Designing an antibody against a DUF4911 protein

A leucine on a strand near the target's C-terminus sits at the center of this site, offering a hydrophobic side chain in a stretch rich in glutamates. The target is a DUF4911 domain-containing protein from a Deltaproteobacteria bacterium, and the binder is an antibody Fv. Every structure and outcome here comes from computational prediction, not from measurement.

Target sequence: MRETVTVHVRIPRREIAYFNFLLESYEGLASVSTLDPKEGVLELQVPPELMGELEAFLSGLREEIPLELLEVEPPQAP

Starting design: VH: QVQLLQSGAELVRPGASVTLSCKASGYDIKYYFIHWVKQTPVRGLDWIGAFLLGLNYTASNQKVKGRAILTADKSSSTAYMELRSLTSEDSAVYYCTRQEKETGFDVWGTGTTVTVSS VL: DVLMTQTPLSLPVSLGGQASISCRSSQSLLLSSGNNNLEWYLQKPGQSPKLLIYKASNRFSGVPDRFSGSGSGTDFTLKISRVETEDLGVYYCFQNRFLPLTFGGGTKLEIK

Predicted structure:
């Protein structure tokens, strides 16, 4: 089991499918699940070594859609 | 022990900029939001913004009108707020504080007093 | 912006008495999870603010059980039983559901 960083973001509900589609095109970057479809809250699990790639992805996406970073959980040792 | 140590008092002229520092110890600043909070006797506590170093993410209050620039440096474990185009309305005590994910602002700095005068 | 309205602005109490502080938000702070994104802070004279209550009703570590938070949605209350001198200062409610994050105007707790 690999250690991951947990990230919560909020996006408009109408953009959830688009977000998932885009993230899936970045093989191995992060897994995504929808925590709150009404509020548009998504949970991402990213390997710590790929935080920079996730930052670039979110930064670029933020130019297209509103995106709030809600919280980050540090990785936990297994 | 988690601590936030803030820089000393600043006396600055209107129109200038000031950079306040907030040195963190006892945890990795990459993974925790640092918030900045302004305090005046009239308005009490006003949230300025937050920065998360690990994702280079900033959220800011529109009331600072983009004049507040939030950054951090991992190697020195220090967060920074640059406040530009100062006016007398910016004279205040400024706190940095850490957001803990399960609770809230669990650790606060001691505050930095900024005085803007001609 | 979410407006946070605290009452009263000044609250004189006797030592050992009870205090009750109200906080009302202009929008609901209740998440679909059932949590309320409402926190209470105390700032003692000459000190930085300190976290007392998070998620409307949970006491932060080290906070005595004479502090209790309650409420949901838009109406919240902080109660302090058996008030001690160390409880004196300004109490702020705070919402972290909507940007920009906002504090209440504060309630000064003081001895009669």
């Amino acid at each position: 089991m690999r250690e991951t960083v947990t990230v919560h973001v909020r996006i408009p509900r109408r953009e959830i499918a688009y977000f998932n589609f885009l993230l899936e095109s970045y093989e191995g970057l992060a897994s995504v699940s929808t925590l709150d479809p009404k509020e548009g809250v998504l949970e991402l699990q990213v390997p710590p070594e790929l935080m920079g790639e996730l930052e670039a992805f979110l930064s670029g996406l933020r130019e297209e859609i509103p995106l709030e970073l809600l919280e980050v959980e540090p990785p936990q040792a297994p | 022990q988690v601590q936030l140590l803030q820089s000393g008092a600043e006396l600055v002229r209107p129109g200038a900029s000031v950079t306040l520092s907030c040195k963190a110890s006892g945890y990795d600043i990459k993974y925790y939001f640092i918030h900045w909070v302004k305090q005046t006797p009239v308005r009490g506590l006003d949230w300025i913004g937050a920065f998360l170093l690990g994702l280079n993410y900033t959220a800011s209050n529109q009331k600072v009108k983009g004049r507040a620039i939030l950054t951090a440096d991992k190697s020195s474990s220090t967060a920074y707020m640059e406040l530009r185009s100062l006016t007398s309305e910016d004279s205040a005590v400024y706190y940095c504080t850490r957001q803990e994910k399960e609770t809230g602002f669990d650790v606060w700095g001691t505050g930095t007093t900024v005085t803007v005068s001609s | 912006d979410v407006l946070m309205t605290q009452t009263p602005l000044s609250l004189p109490v006797s030592l050992g008495g009870q205090a009750s502080i109200s906080c009302r938000s202009s929008q609901s702070l209740l998440l679909s999870s059932g949590n309320n994104n409402l926190e209470w802070y105390l700032q003692k004279p000459g000190q930085s603010p300190k976290l007392l209550i998070y998620k409307a009703s949970n006491r932060f570590s080290g906070v005595p059980d004479r502090f209790s938070g309650s409420g949901s949605g838009t109406d919240f209350t902080l109660k302090i039983s058996r008030v001690e001198t160390e409880d004196l200062g300004v109490y702020y409610c705070f919402q972290n559901r909507f940007l920009p994050l906002t504090f209440g105007g504060g309630t000064k707790l003081e001895i009669k």

Numbering runs sequentially along each chain, without an antibody numbering scheme. The central leucine is target L69, initially surrounded by heavy-chain F33, L52, L55 and Y57. The light chain reaches toward target R10, D36, E39 and E68.

The first mutant is light-chain L101Y in CDR-L3, where the leucine has no lasting contact with the target. The replacement is predicted to improve binding and is kept. Tyrosine hydrogen-bonds to target E68, so its longer reach and polar tip probably explain the gain.

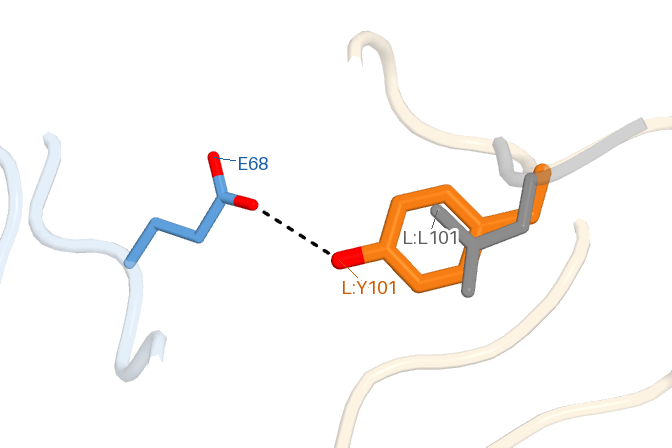
Light-chain L101Y beside target E68, with the old side chain in gray, the new one in orange and the target in blue. Each close-up shows one of several predicted models, with close polar atoms joined by dashes; only those that persist from model to model count as bonds in the text.

In the same loop, light-chain R97F replaces an arginine that forms a salt bridge with target E39. Predicted binding improves, making this the best design so far. The phenylalanine lies against target R10 and E39, its backbone hydrogen-bonds to R10, and light-chain F98 also meets R10. A neutral ring may suit this spot because it covers both target side chains without placing a positive charge beside R10.

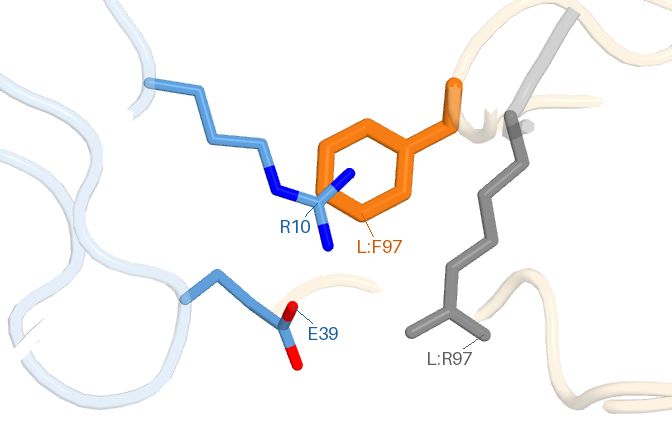
Light-chain R97F with target R10 and E39.

Heavy-chain Y57F removes the hydroxyl from a CDR-H2 tyrosine that rests against target R62, E68 and L69 and hydrogen-bonds to the L69 backbone. This is predicted to impair binding severely. The antibody can no longer be placed reliably, which suggests that the hydroxyl's bond anchors the loop. Tyrosine stays.

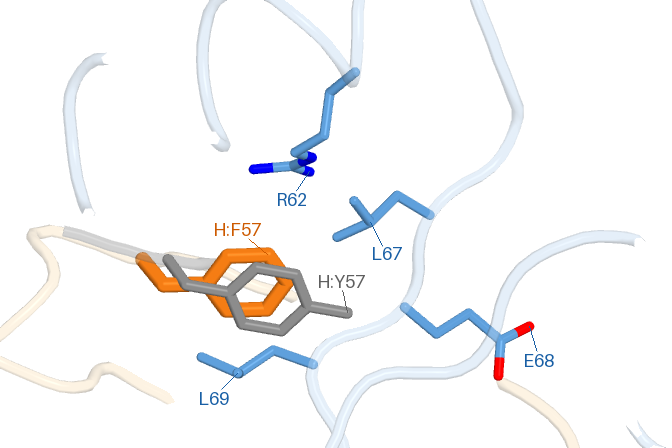
Heavy-chain Y57F with target R62, L67, E68 and L69.

The next mutant combines heavy-chain Y57F with heavy-chain G54N, at a glycine that only grazes target M51 and E55. Predicted binding is again far weaker, and the pair is dropped. The complex is too uncertain to read. Since Y57F does comparable damage alone, all we learn about asparagine is that it fails to rescue it.

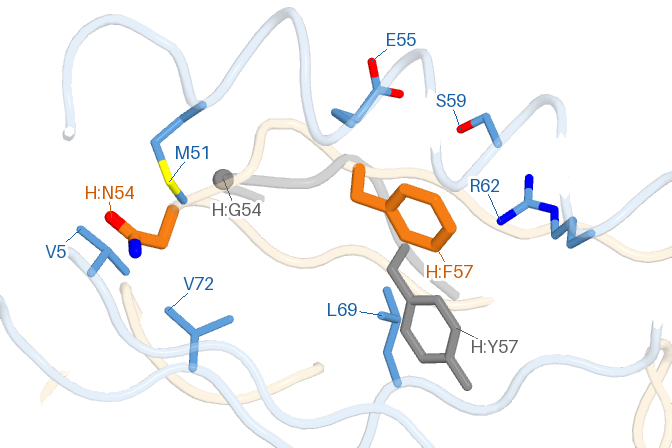
Heavy-chain G54N and Y57F with target residues including M51, E55, R62 and L69.

In CDR-H1, heavy-chain F33P replaces a ring that contacts target L69 and E71. The prediction is a large impairment of binding, so phenylalanine remains. No dependable arrangement emerges, but proline plausibly both removes packing surface and constrains the backbone.

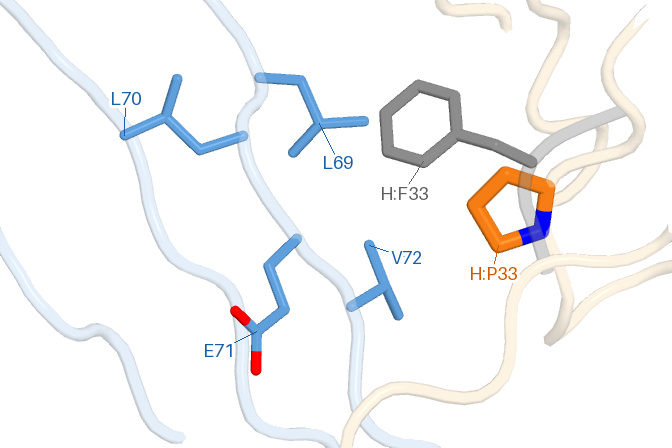
Heavy-chain F33P with target L69, L70, E71 and V72.

Heavy-chain F33D changes that same ring, while light-chain F97S replaces the one against target R10 and E39. Together they are predicted to impair binding greatly, and neither is kept. The model finds no convincing placement. Losing aromatic surface and putting aspartate near target E71 could both hurt, but the replacements cannot be judged separately.

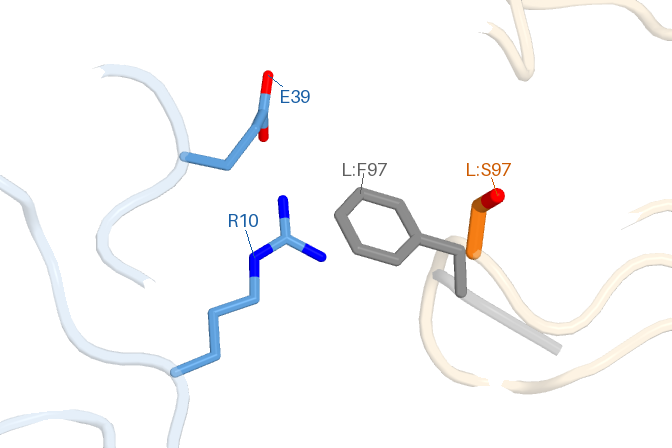
Light-chain F97S near target R10 and E39, with the mutant overlaid on the earlier design's pose.

Heavy-chain Y32I replaces a CDR-H1 tyrosine that leans on target P74. It is predicted to impair binding and is set aside. Isoleucine still reaches P74, and heavy-chain L52 gains contact with target L69, so the contacts do not explain the loss. An aromatic face may simply fit proline better.

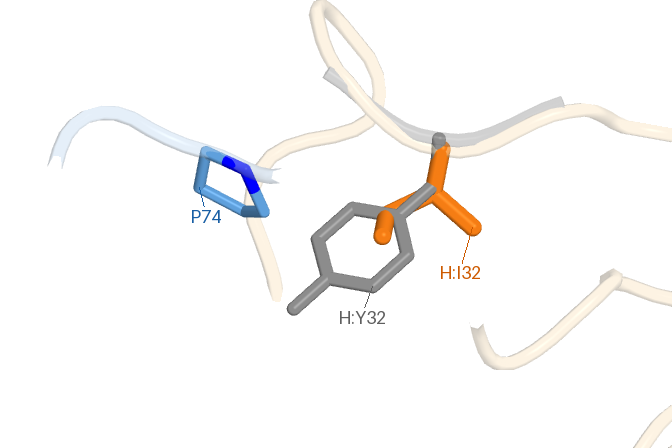
Heavy-chain Y32I with target P74.

Light-chain F97Y adds a hydroxyl to the ring beside target R10 and E39. Predicted binding is about the same, and phenylalanine is retained. Tyrosine keeps the R10 contacts and hydrogen-bonds to E39, while other contacts across the interface come and go. Either aromatic residue seems to serve.

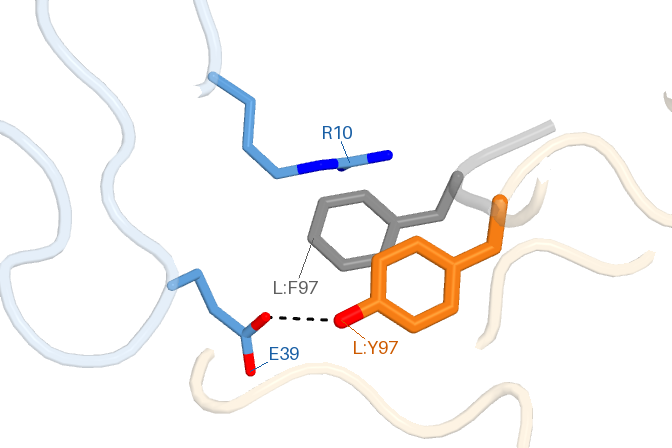
Light-chain F97Y with target R10 and E39.

Heavy-chain L55I alters a CDR-H2 leucine nestled among target V7, M51, L54, E55 and L69, between helix and strands. This mutant is predicted to impair binding sharply and is discarded. Its docking is unreliable, so the cause is uncertain. Isoleucine has the same size but branches closer to the backbone, which may suit neither the pocket nor the loop.

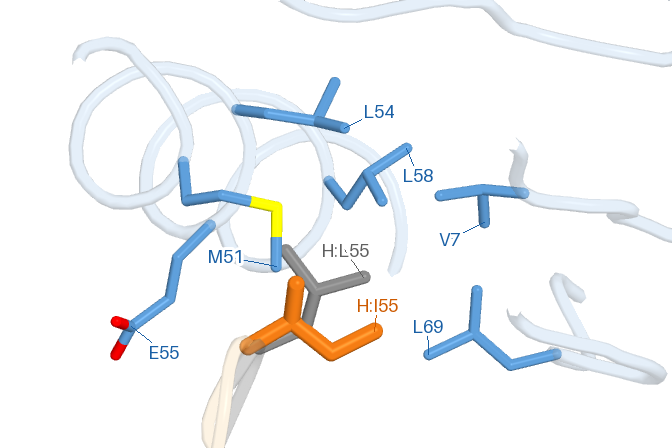
Heavy-chain L55I overlaid on the earlier design's pose, among target V7, M51, L54, E55, L58 and L69.

Heavy-chain G54V and K101F come together. The glycine lies at the edge of target M51 and E55, and the CDR-H3 lysine forms a salt bridge with target E73. The pair is predicted to improve binding, and both join the best design so far. Valine meets M51, while phenylalanine spreads across target T6, H8, E71, V72 and E73. Heavy-chain Q99 and the backbone of heavy-chain E102 also gain hydrogen bonds to E71. Broader packing and these bonds probably outweigh the lost salt bridge, though neither replacement can take the credit alone.

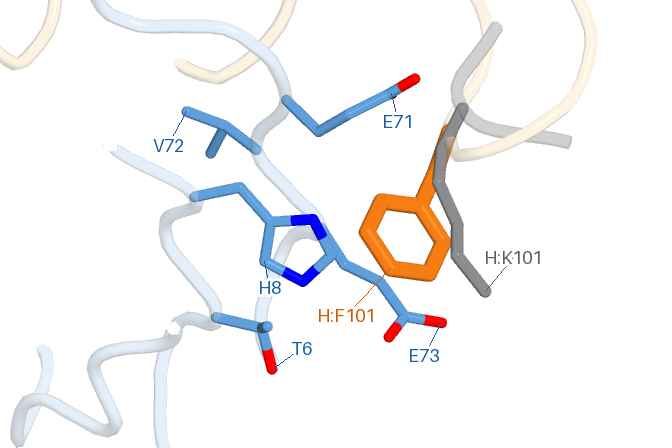
Heavy-chain K101F with target T6, H8, E71, V72 and E73.

Heavy-chain N56R replaces a CDR-H2 asparagine that touches target E55. Binding is predicted to be essentially unchanged, so asparagine stays. Arginine touches the same glutamate without forming a salt bridge, which may be why its charge brings no benefit.

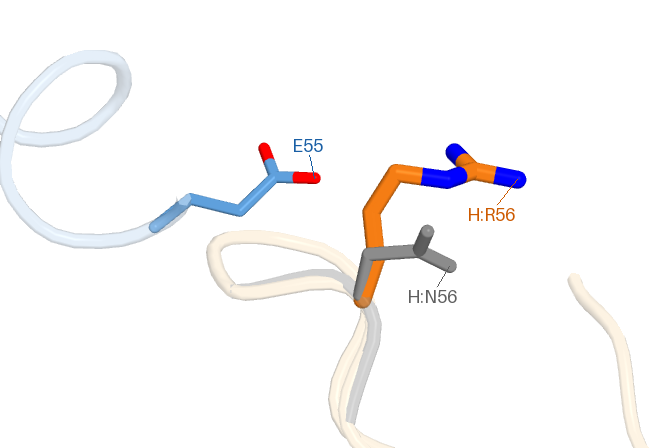
Heavy-chain N56R with target E55.

Heavy-chain L55Y changes the pocket leucine, and light-chain L99N changes a leucine resting on target E68. The combination is predicted to impair binding heavily and is rejected. The antibody shifts: tyrosine now contacts target E15, Y18 and I65, hydrogen-bonding to E15, and asparagine has no stable partner. Tyrosine may be too large for the original pocket, although the light-chain replacement could contribute.

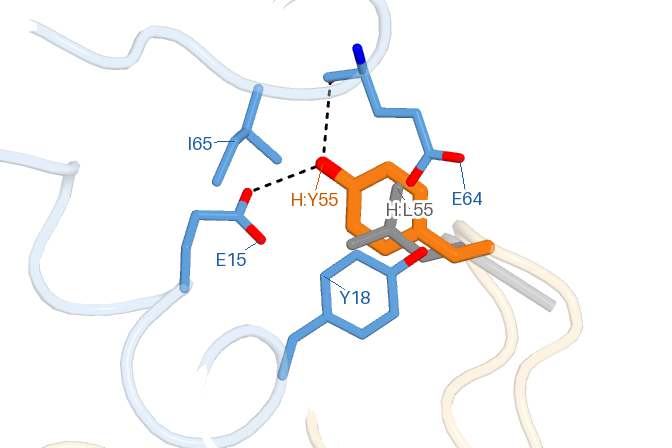
Heavy-chain L55Y with target E15, Y18, E64 and I65, with the earlier binder overlaid on the mutant's pose.

In CDR-H3, heavy-chain E100H replaces a glutamate that just brushes target E71. Predicted binding holds level, and the replacement is not adopted. Histidine makes no persistent contact, and nearby contacts rearrange. This side chain probably contributes little directly.

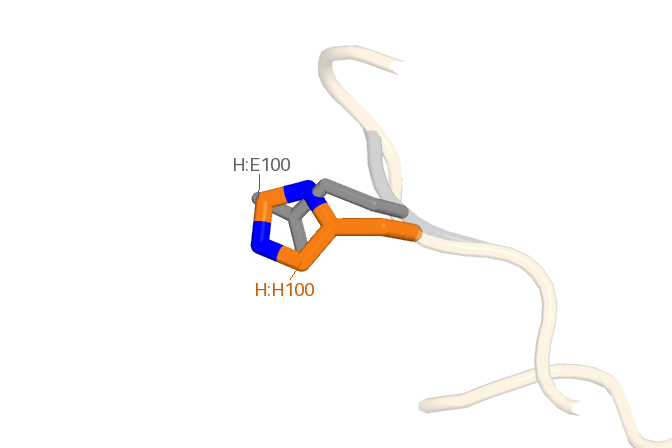
Heavy-chain E100H, with no target residue near enough to draw.

Heavy-chain L52I changes a CDR-H2 leucine next to target V72. It makes no appreciable difference to predicted binding, so leucine remains. Isoleucine preserves the V72 contact, and heavy-chain L55 additionally reaches target L58. Position 52 appears less demanding about shape than position 55.

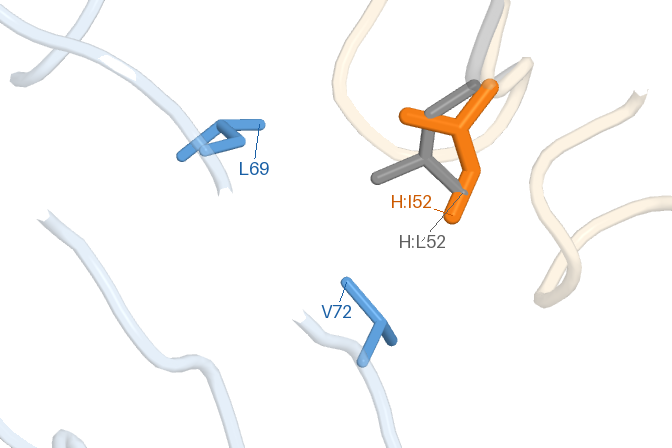
Heavy-chain L52I with target L69 and V72.

Heavy-chain L55A shortens the leucine enclosed by target V7, M51, L54, E55 and L69. The mutant is predicted to impair binding and is not kept. Alanine only skims E55 and L69, presumably leaving the pocket underfilled. The loss is milder than with isoleucine, suggesting that an ill-fitting shape costs more here than empty space.

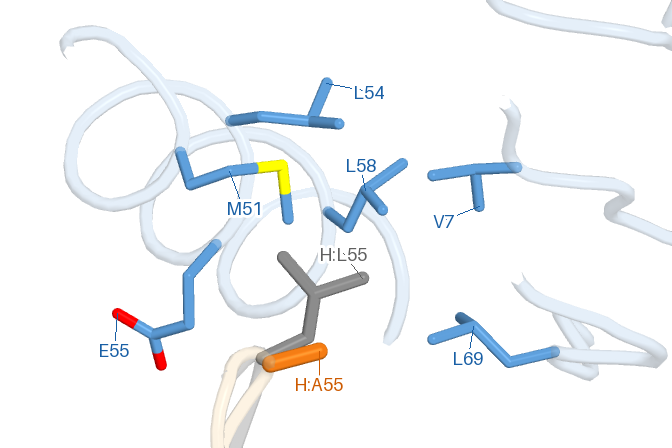
Heavy-chain L55A with target V7, M51, L54, E55, L58 and L69.

The best design overall carries light-chain L101Y and R97F with heavy-chain G54V and K101F. It is predicted to bind far better than the starting design, and its interface is modelled with confidence.

Final design: VH: QVQLLQSGAELVRPGASVTLSCKASGYDIKYYFIHWVKQTPVRGLDWIGAFLLVLNYTASNQKVKGRAILTADKSSSTAYMELRSLTSEDSAVYYCTRQEFETGFDVWGTGTTVTVSS VL: DVLMTQTPLSLPVSLGGQASISCRSSQSLLLSSGNNNLEWYLQKPGQSPKLLIYKASNRFSGVPDRFSGSGSGTDFTLKISRVETEDLGVYYCFQNFFLPYTFGGGTKLEIK

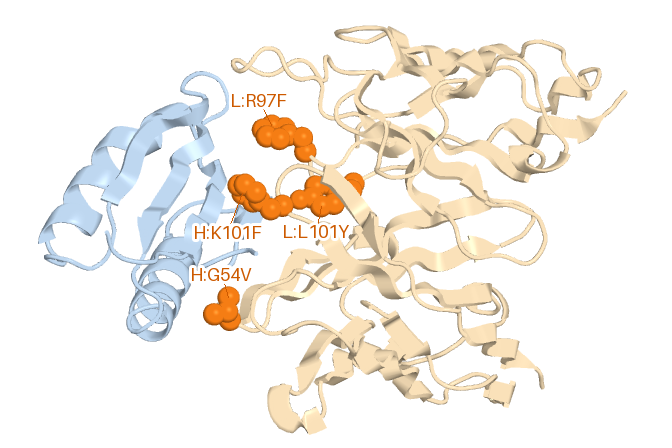
The final complex, with the target in pale blue, the binder in pale orange and the replaced side chains as orange spheres.

The predictions favor a binder that keeps its hold around target L69. That means a heavy-chain tyrosine at 57 to bond to the target backbone, leucine at 55 to fill the pocket, and phenylalanine at 33 along the strand. Heavy-chain 32 prefers tyrosine to isoleucine against target P74, while heavy-chain 52 accepts leucine or isoleucine.

Around this core, the predictions favor broad packing, even beside charged residues: an aromatic ring at light-chain 97, and heavy-chain V54 and F101 as a pair. Tyrosine is also favored at light-chain 101, although its bond to target E68 is not evident in the final complex. Changing the charge at heavy-chain 56 or 100 offers no computed gain with the residues tried. The changes to avoid are removing the hydroxyl of heavy-chain Y57, giving up the ring of heavy-chain F33, and reshaping heavy-chain L55.